# A minibinder for the Mycobacteroides tail terminator

The binder covers a surface of the Mycobacteroides tail terminator that has two parts. One is a patch of strands, offering exposed backbone, a glutamate and a phenylalanine. The other is a group of proline-rich loops, largely from the two ends of the target chain.

Target sequence: MGLYPPMLHPDLEKVAGIYLSGRAEVTVAVGTKLPPTPPNRTKPAPFLRTEFGGGGQINPLEFRLHTILHSYNADEDAAADTSITATALLGAASGETVNGWFISHAVADVLTHRTPDPDVPNMARYRSQATWIVTGKPLGSPITP

The binder has 63 residues in two helices, and the first helix lies across both parts.

Starting sequence: QSVEDVLRKAMNYLTQAEKTAQFMLDWPEARGIPPEIAEALKELIIVIRKLKEIVSYLREQVQ

Predicted complex (target, then binder):
Amino acid sequence: MGLYPPMLHPDLEKVAGIYLSGRAEVTVAVGTKLPPTPPNRTKPAPFLRTEFGGGGQINPLEFRLHTILHSYNADEDAAADTSITATALLGAASGETVNGWFISHAVADVLTHRTPDPDVPNMARYRSQATWIVTGKPLGSPITP
Amino acid sequence: QSVEDVLRKAMNYLTQAEKTAQFMLDWPEARGIPPEIAEALKELIIVIRKLKEIVSYLREQVQ
Repeated sequence: MGLYPPMLHPDLEKVAGIYLSGRAEVTVAVGTKLPPTPPNRTKPAPFLRTEFGGGGQINPLEFRLHTILHSYNADEDAAADTSITATALLGAASGETVNGWFISHAVADVLTHRTPDPDVPNMARYRSQATWIVTGKPLGSPITP
Repeated sequence: QSVEDVLRKAMNYLTQAEKTAQFMLDWPEARGIPPEIAEALKELIIVIRKLKEIVSYLREQVQ
């Protein structure tokens, strides 16, 4: 046990979603869950879904955390292009502070590839992954016990 | 990546370094760090703040 308190990591899929939503290059909706299926719709709206892919603490202050990115679009080329763009943005996040979390290093470590989603059969899906090193936040307050 | 983007990120790195150093002062003082280490951290914070002033000035010059 070191001199450091327990350290919190972010809800990474939320933070990644906020980052992408704030980028002008991202023109589709971004969320952490599949949007509800609209009643009587024949063409679902394109979207990006961020999913936490796990990770671990790498030192007393930092975490290496993975974002799995899913790009859905009825247009196959648009799904791929959106994924490639968003993946590049996630990989360029080094030095950004997003929703109060500092990203010291970012890399796109699984590049865009096609993976149909059986739960969303009317849309193409492309997946990728980025890894962020994020500074944790201490649980509690500094105290003199 | 523009010069402004580089300088903005530099400011973010300096800000996080300052926060981390201050956290180490606030938290390890409760756990009894050596006084010479605490003084070195205080000096580091002063240097970081001076670097932040320089980066802030440079950002004004590129706008």

All structures and outcomes here are computed predictions, and none has been measured. Each design is made from the running best, initially the starting sequence, and compared with it.

## The strand patch and the rim of the interface

Problem: Binder Ala30, in the first helix, and Glu39, in the second, make no steady target contact. With Ala30Glu and Glu39Lys, does the design bind the target better or worse than the running best?

Solution: Far worse, by prediction. The binder cannot be placed reliably, and the old contacts do not explain why.

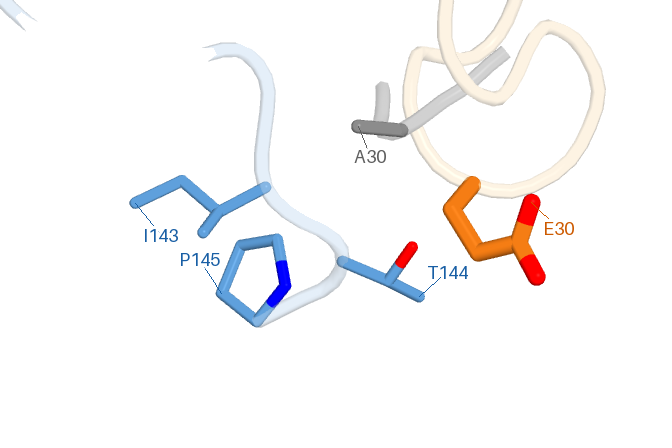
Ala30Glu, laid onto the earlier pose near target Ile143, Thr144 and Pro145, with the old side chain gray, the new one orange and target residues blue. Dashes in these pictures mark polar contacts in a single prediction; the text follows the consensus of the predictions, so the two can differ.

Problem: Binder Tyr13 hydrogen-bonds to the backbone of target Gly95 and Ser104 and rests against Phe102. Binder Ala38 and Lys50, in the second helix, have no steady contacts. How should Tyr13His, Ala38Gln and Lys50Glu rank against the running best?

Solution: Below it in predicted binding, with no dependable pose. The smaller, more polar histidine may cover the strands less well, though the other mutations could contribute.

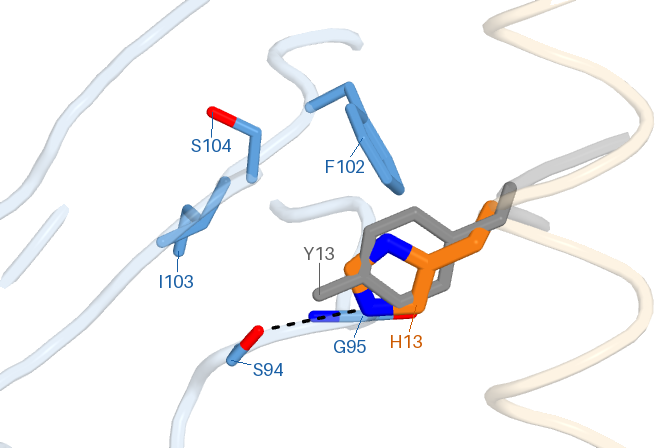
Tyr13His beside target Gly95, Phe102 and Ser104.

Problem: While binder Tyr13 sits on the strands, Phe23 contacts target Tyr4, Pro5, Leu61 and Pro138, and binder Trp27 meets target Pro5, Ser141 and Pro142. Imagine Tyr13Phe, Phe23Met and Trp27Met together. How would affinity compare?

Solution: Predicted affinity is roughly unchanged, and the running best stays. Phe13 loses the hydrogen bonds but still covers the strands. Met23 keeps target Pro5 and Pro138, while Met27 lies along target Leu3, Tyr4 and Pro5. Nonpolar coverage seems sufficient in this combination.

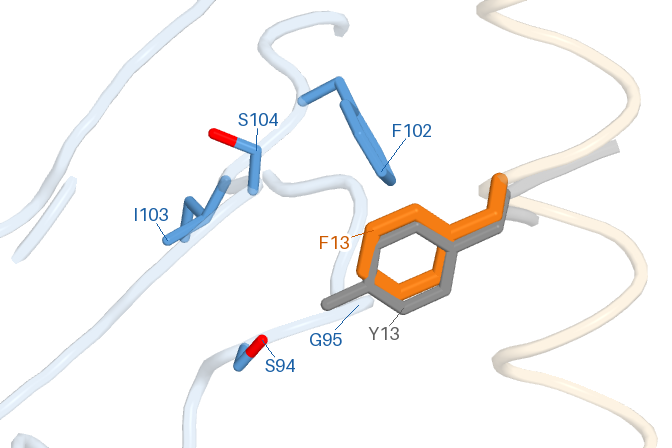
Tyr13Phe beside target Gly95, Phe102 and Ser104.

Problem: Binder Arg8 forms a salt bridge with target Glu96, binder Lys9 hydrogen-bonds to the backbone of target Ala92 and Ser94, and binder Arg31 grazes target Leu3 and Tyr4. What verdict describes the effect of Arg8His, Lys9Arg and Arg31Lys?

Solution: Decline, and the predicted drop is large. No trustworthy pose emerges. Histidine is shorter than arginine and mostly neutral, so a lost salt bridge is one plausible cause.

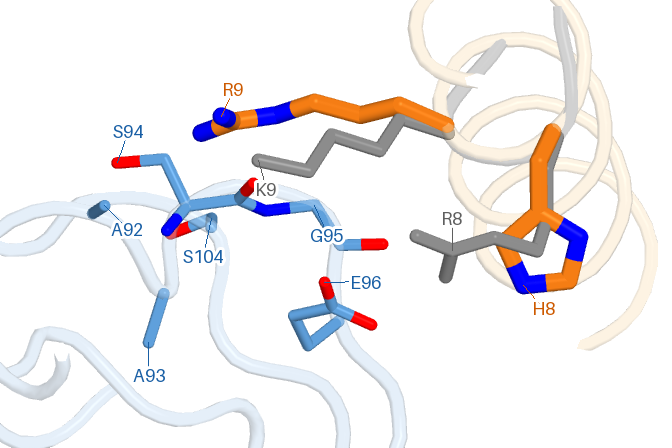
Lys9Arg and Arg8His, laid onto the earlier pose near target Ala92, Ser94 and Glu96.

Problem: Binder Arg8 and Lys9 both meet target Glu96, and binder Gln16 lies against target Phe102 and Thr135. Is the binder's hold on the target stronger or weaker with Arg8Lys, Lys9Glu and Gln16Arg?

Solution: Much weaker in the prediction, and the binder's placement is uncertain. Glu9 would put a negative charge beside target Glu96, and it cannot donate lysine's hydrogen bonds, which may explain part of the loss.

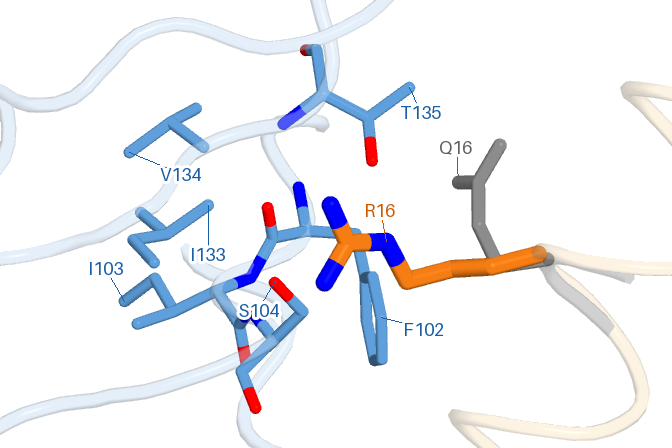
Gln16Arg, laid onto the earlier pose near target Phe102 and Thr135.

Problem: Binder Tyr13 bonds to the strand backbone, Phe23 sits among the target's loops, and binder Asp26 touches target Pro142. Where does a design with Tyr13Ile, Phe23Tyr and Asp26Asn rank?

Solution: Far below the running best in computed binding, without a reliable pose. Branched isoleucine may be a poor substitute for a flat ring, and a hydroxyl at position 23 may be costly to bury.

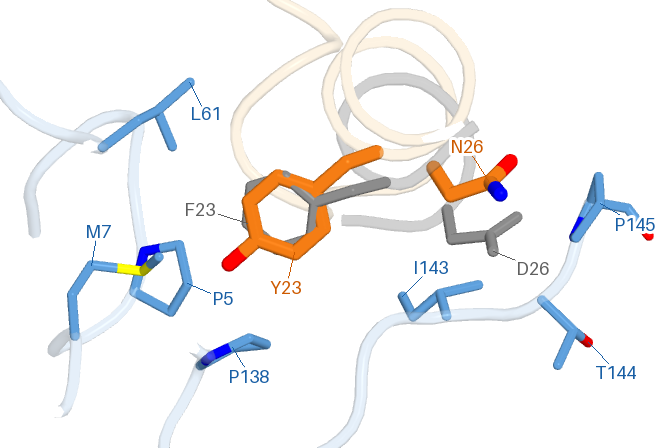
Phe23Tyr and Asp26Asn near target Pro5, Met7, Leu61 and Pro138.

## The target's terminal loops

Problem: Binder Thr20 brushes target Leu61, binder Trp27 contacts target Pro5, Ser141 and Pro142, and binder Pro28 has no steady partner. How would affinity compare after Thr20Asn, Trp27Tyr and Pro28Tyr?

Solution: Predicted affinity is higher, and all three mutations carry forward. The pose shifts: Asn20 settles against target Leu61, Tyr27 keeps target Pro5, and Tyr28 hydrogen-bonds to the backbone of target Leu3. Binder Lys9 gains a salt bridge with target Glu96, and binder Phe23 trades target Tyr4 for Met7. The new bonds may help, as may removing a proline from a helix, but no mutation can be credited alone.

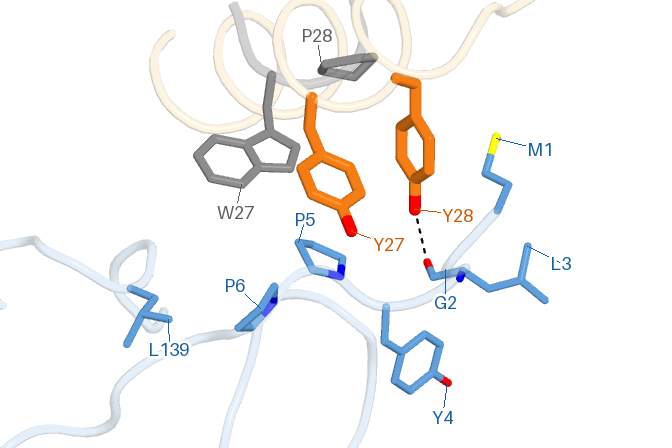
Trp27Tyr and Pro28Tyr near target Leu3, Tyr4 and Pro5.

Problem: Binder Asp26 now lacks a steady contact, as do Pro34 in the connecting loop and Tyr57 in the second helix. What is the effect of Asp26Ala, Pro34Ala and Tyr57Phe?

Solution: None to speak of in predicted binding, so they are not kept. Ala26 meets target Pro142, and Ala34 grazes target Leu3. Binder Phe23 moves from target Met7 and Leu61 to Ser141 and Pro142, while binder Met24 gains target Tyr4. These exchanges may cancel out.

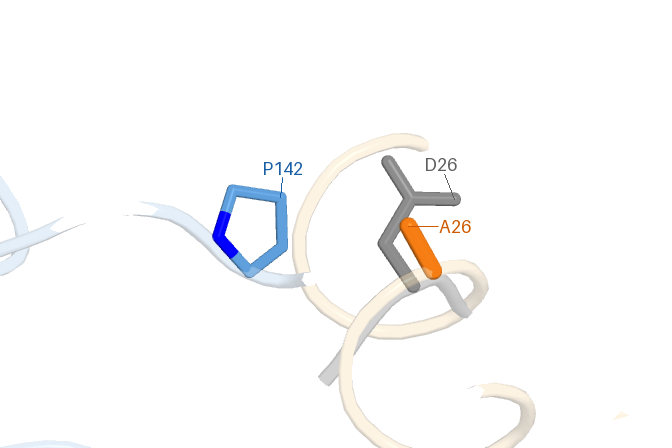
Asp26Ala beside target Pro142.

Problem: Binder Arg8 pairs with target Glu96, and binder Tyr27 rests on target Pro5. Is binding better or worse with Arg8Glu and Tyr27Glu?

Solution: It is predicted to be far worse, and the pose is unresolved. Glu8 probably turns attraction into repulsion, while Glu27 offers a charge where a ring covered proline.

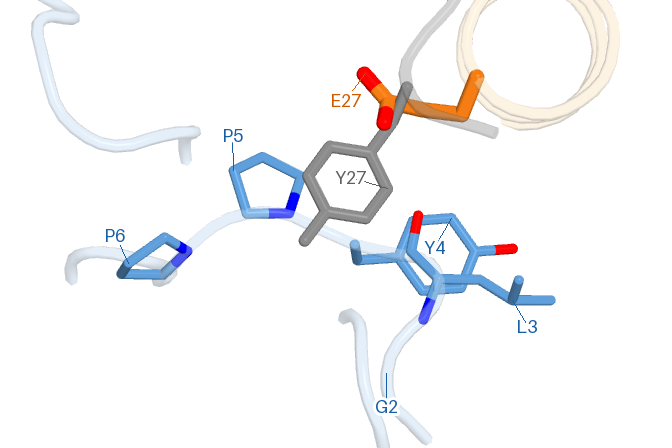
Tyr27Glu near target Leu3, Tyr4 and Pro5.

Problem: Binder Arg8 holds its salt bridge, Asn20 touches target Leu61, and binder Phe23 contacts target Pro5, Met7, Leu61 and Pro138. How should Arg8Leu, Asn20Met and Phe23Trp rank?

Solution: Below the running best in modelled binding. Met20 reaches target Leu61 and Pro138, and Trp23 spans target Pro5, Pro138, Ser141 and Pro142. However, Leu8 makes no steady contact, and binder Lys9 also loses its salt bridge. The added packing apparently cannot repay the lost charge pairing.

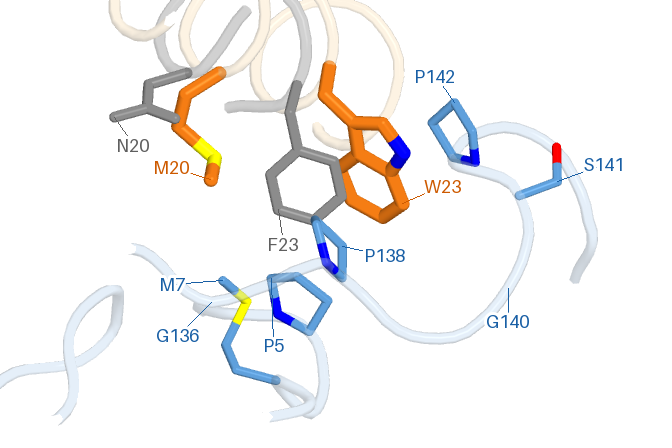
Phe23Trp and Asn20Met near target Pro5, Pro138 and Pro142.

Problem: Binder Met24 touches target Leu61, while binder Lys19 and Pro34 have no steady partners. Imagine Lys19Glu, Met24Phe and Pro34Ala. What happens to affinity?

Solution: It is predicted to rise, and this becomes the running best. Phe24 contacts target Tyr4, Pro5 and Leu61, Glu19 stays free, and Ala34 just reaches target Leu3. Binder Phe23, Asp26 and Tyr27 all gain target Pro142, while binder Asn20 and Phe23 give up packing against target Leu61. A rigid ring at position 24 plausibly suits this nonpolar patch, though its effect is not isolated.

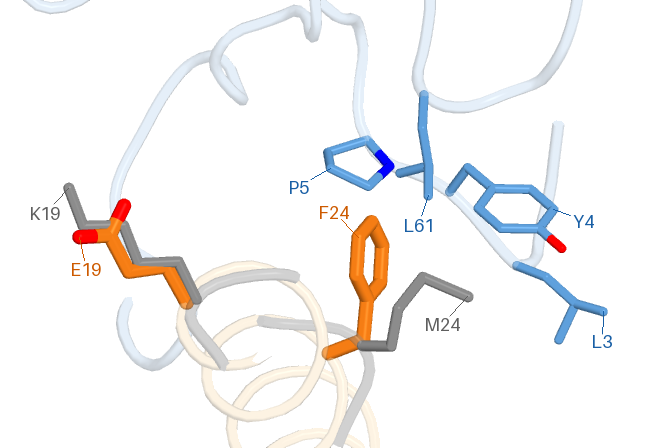
Met24Phe and Lys19Glu, with target Tyr4, Pro5 and Leu61.

Problem: Binder Tyr27 touches target Pro5 and Pro142, and binder Tyr28 bonds to the backbone of target Leu3. Which word sums up Tyr27Trp with Tyr28Leu?

Solution: Decline, predicted to be steep. Trp27 leaves both prolines for target Leu3, and Leu28 has no steady contact. Binder Phe24 loses target Pro5, and binder Arg31 loses a hydrogen bond to the backbone of target Pro142. Tryptophan reaches both prolines in the starting design, so its fit probably depends on its neighbours.

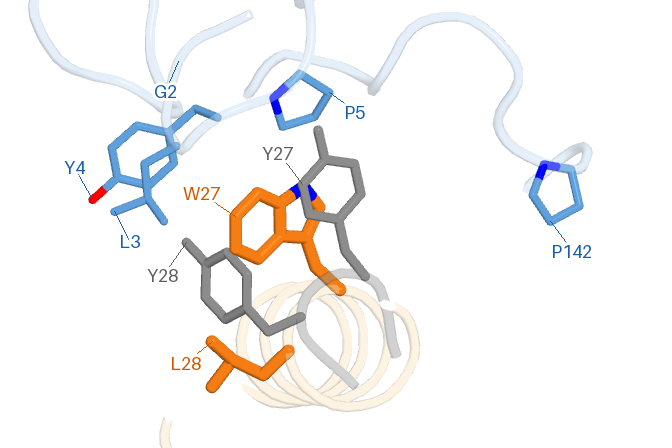
Tyr27Trp and Tyr28Leu near target Leu3, Pro5 and Pro142.

## Along the first helix, from strands to loops

Problem: Binder Asn12 hydrogen-bonds to the backbone of target Gly95 and touches Phe102. Binder Phe23 lies among target Pro5, Pro138 and Pro142. Does a design with Asn12Ile and Phe23Asp bind better or worse than the running best?

Solution: Far worse, as computed, with no credible placement. Isoleucine's side chain cannot hydrogen-bond, and aspartate brings a charge among prolines, so either could be responsible.

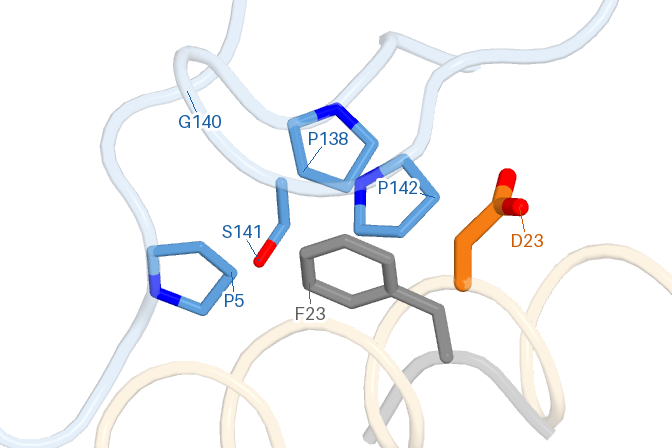
Phe23Asp near target Pro5, Pro138 and Pro142.

Problem: Binder Lys9 bonds to target Ser94 and Glu96, binder Tyr13 bonds to target Gly95 and Ser104, and binder Asp26 touches target Pro142. Where do Lys9Thr, Tyr13Asn and Asp26Val place the design?

Solution: Below the running best in predicted binding. The pose is different: Thr9 and Asn13 have no steady contacts, while Val26 meets target Met7, Leu61, Pro138 and Ile143. The shorter side chains probably cannot hold the strand patch.

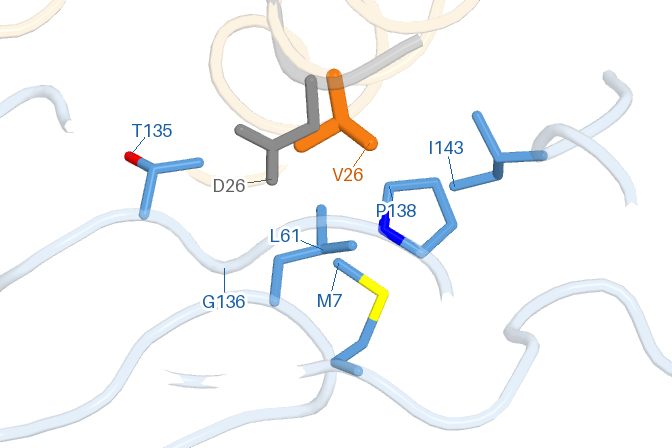
Asp26Val near target Met7, Leu61, Pro138 and Ile143, with the old binder laid onto the new pose.

Problem: Binder Asn12 engages target Gly95 and Phe102, and Ile33, in the binder's loop, skims target Gly2. How would affinity compare with only Asn12Thr and Ile33Val changed?

Solution: Expected affinity is much lower. Thr12 keeps both the hydrogen bond and the packing, and Val33 has no steady contact. Farther off, binder Phe23, Asp26 and Tyr27 all lose target Pro142. That may matter, but contacts at the mutated sites hardly explain so large a drop.

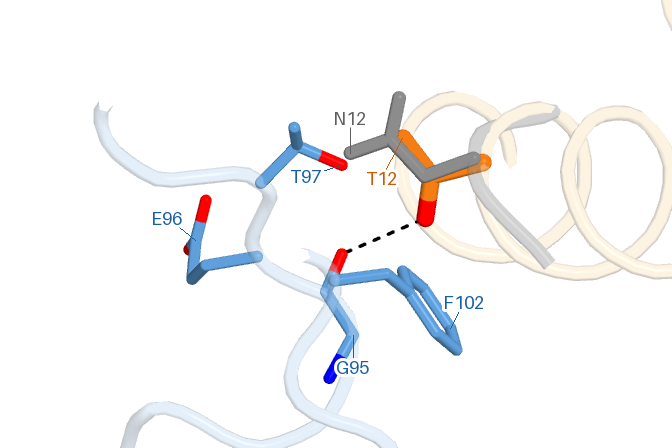
Asn12Thr beside target Gly95 and Phe102.

Problem: Binder Asn12 bonds to target Gly95, binder Phe23 covers the loop prolines, and binder Phe24 contacts target Tyr4, Pro5 and Leu61. What follows from Asn12Ala, Phe23Leu and Phe24Val?

Solution: Decline, and a large one by prediction. Ala12 keeps only target Phe102, Leu23 meets target Met7, Leu61 and Pro138, and Val24 retains only target Tyr4. Binder Tyr28 loses its hydrogen bond, and binder Asp26 and Tyr27 leave target Pro142. The smaller side chains probably loosen both ends of the interface.

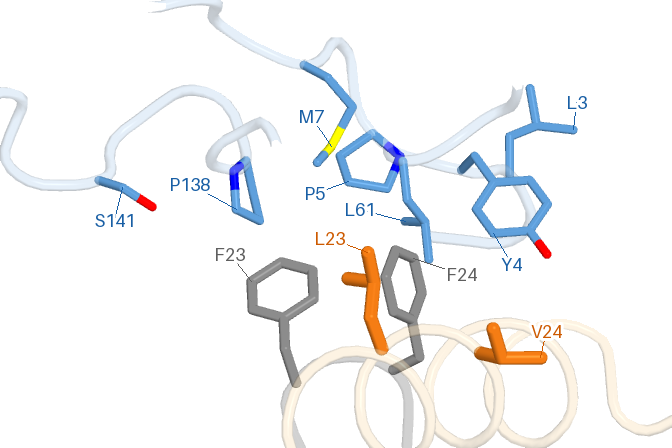
Phe23Leu and Phe24Val near target Tyr4, Pro5, Leu61 and Pro138.

Problem: Binder Asp5, early in the first helix, has no steady contact, and Asp26 rests on target Pro142. Is binding better or worse with Asp5Glu and Asp26Ala?

Solution: Better, by prediction, and both mutations are kept. Ala26 still touches target Pro142, and binder Arg31 gains target Met1. Glu5 approaches the like charge of target Glu96, so the contacts explain the gain poorly. Both new residues favor helices more than aspartate does, which may help, although Asp26Ala brings no gain in its earlier combination.

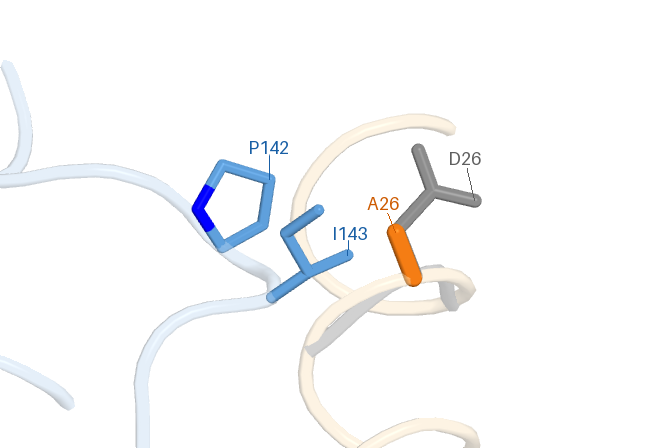
Asp26Ala beside target Pro142 and Ile143.

Problem: Binder Asn12 and Tyr13 both bond to the strand backbone and touch target Phe102, while binder Ile33 now contacts target Met1. How should Asn12Tyr, Tyr13Thr and Ile33Phe rank?

Solution: Far below the running best in computed binding, with the pose in doubt. Moving the ring one position along may crowd position 12 and leave a gap at 13.

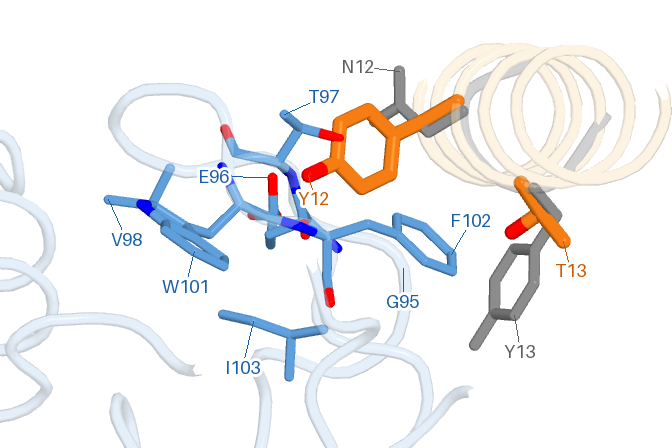
Tyr13Thr and Asn12Tyr, laid onto the earlier pose near target Gly95, Glu96 and Phe102.

Problem: Binder Tyr13 bonds to target Gly95 and Ser104, binder Asn20 brushes target Leu61 and Thr135, and binder Phe23 contacts target Pro5, Pro138, Ser141 and Pro142. Imagine Tyr13Phe, Asn20Asp and Phe23Met. How would affinity compare?

Solution: Predicted affinity is much lower. Phe13 packs without hydrogen bonds, Asp20 lies against target Leu61, and Met23 meets target Pro5, Met7 and Pro138. Binder Tyr27 turns toward target Gly2 and Tyr4, and binder Ala26, Tyr27 and Arg31 all lose target Pro142. Since Tyr13Phe and Phe23Met are tolerated in an earlier design, the charge beside leucine is a suspect, but the surrounding sequence differs too.

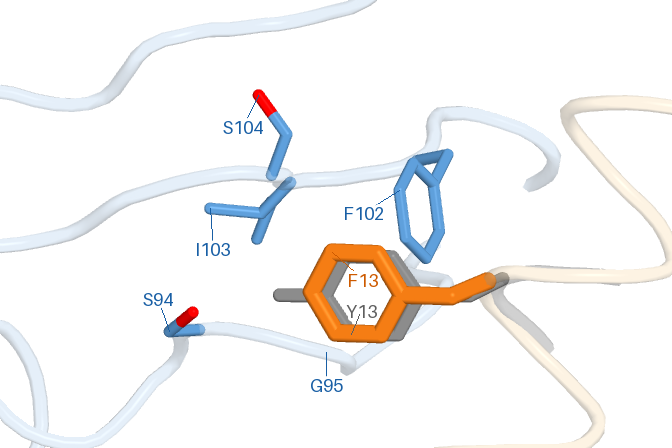
Tyr13Phe near target Gly95, Phe102 and Ser104.

## The whole interface

The best design carries Asp5Glu, Lys19Glu, Thr20Asn, Met24Phe, Asp26Ala, Trp27Tyr, Pro28Tyr and Pro34Ala, and is predicted to bind far better than the start.

Final sequence: QSVEEVLRKAMNYLTQAEENAQFFLAYYEARGIAPEIAEALKELIIVIRKLKEIVSYLREQVQ

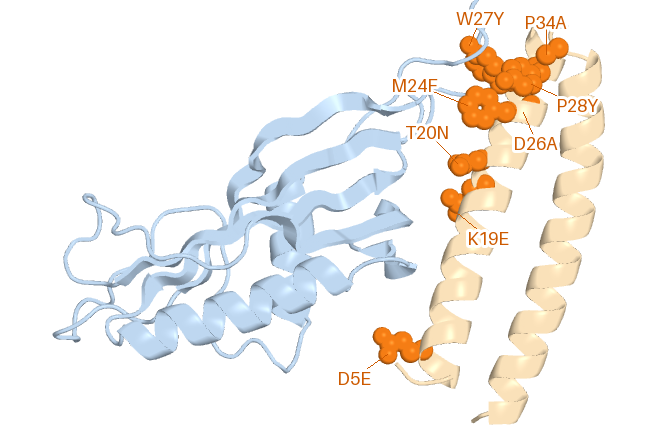
The final complex, with the target pale blue, the binder pale orange and the side chains that differ from the start as orange spheres.

At the strand patch, the predictions favor binder Arg8 and Lys9 as positive partners for target Glu96, binder Asn12 bonded to the backbone of target Gly95, and a flat ring, preferably tyrosine, at position 13. Binder Gln16 adds packing against target Phe102 and Thr135.

At the loops, they favor an aromatic cluster on the binder: Phe23 and Tyr27 against the prolines, Phe24 over target Tyr4, Pro5 and Leu61, and a tyrosine at position 28 bonded to the backbone of target Leu3. A small alanine at position 26 is enough to touch target Pro142.

Because the mutations come in groups, individual preferences remain inferences. With that caution, the predictions argue against removing the positive charges at binder positions 8 and 9, replacing Asn12, exchanging the rings for short or branched side chains, and placing acids at positions 20, 23 or 27, which face nonpolar parts of the target.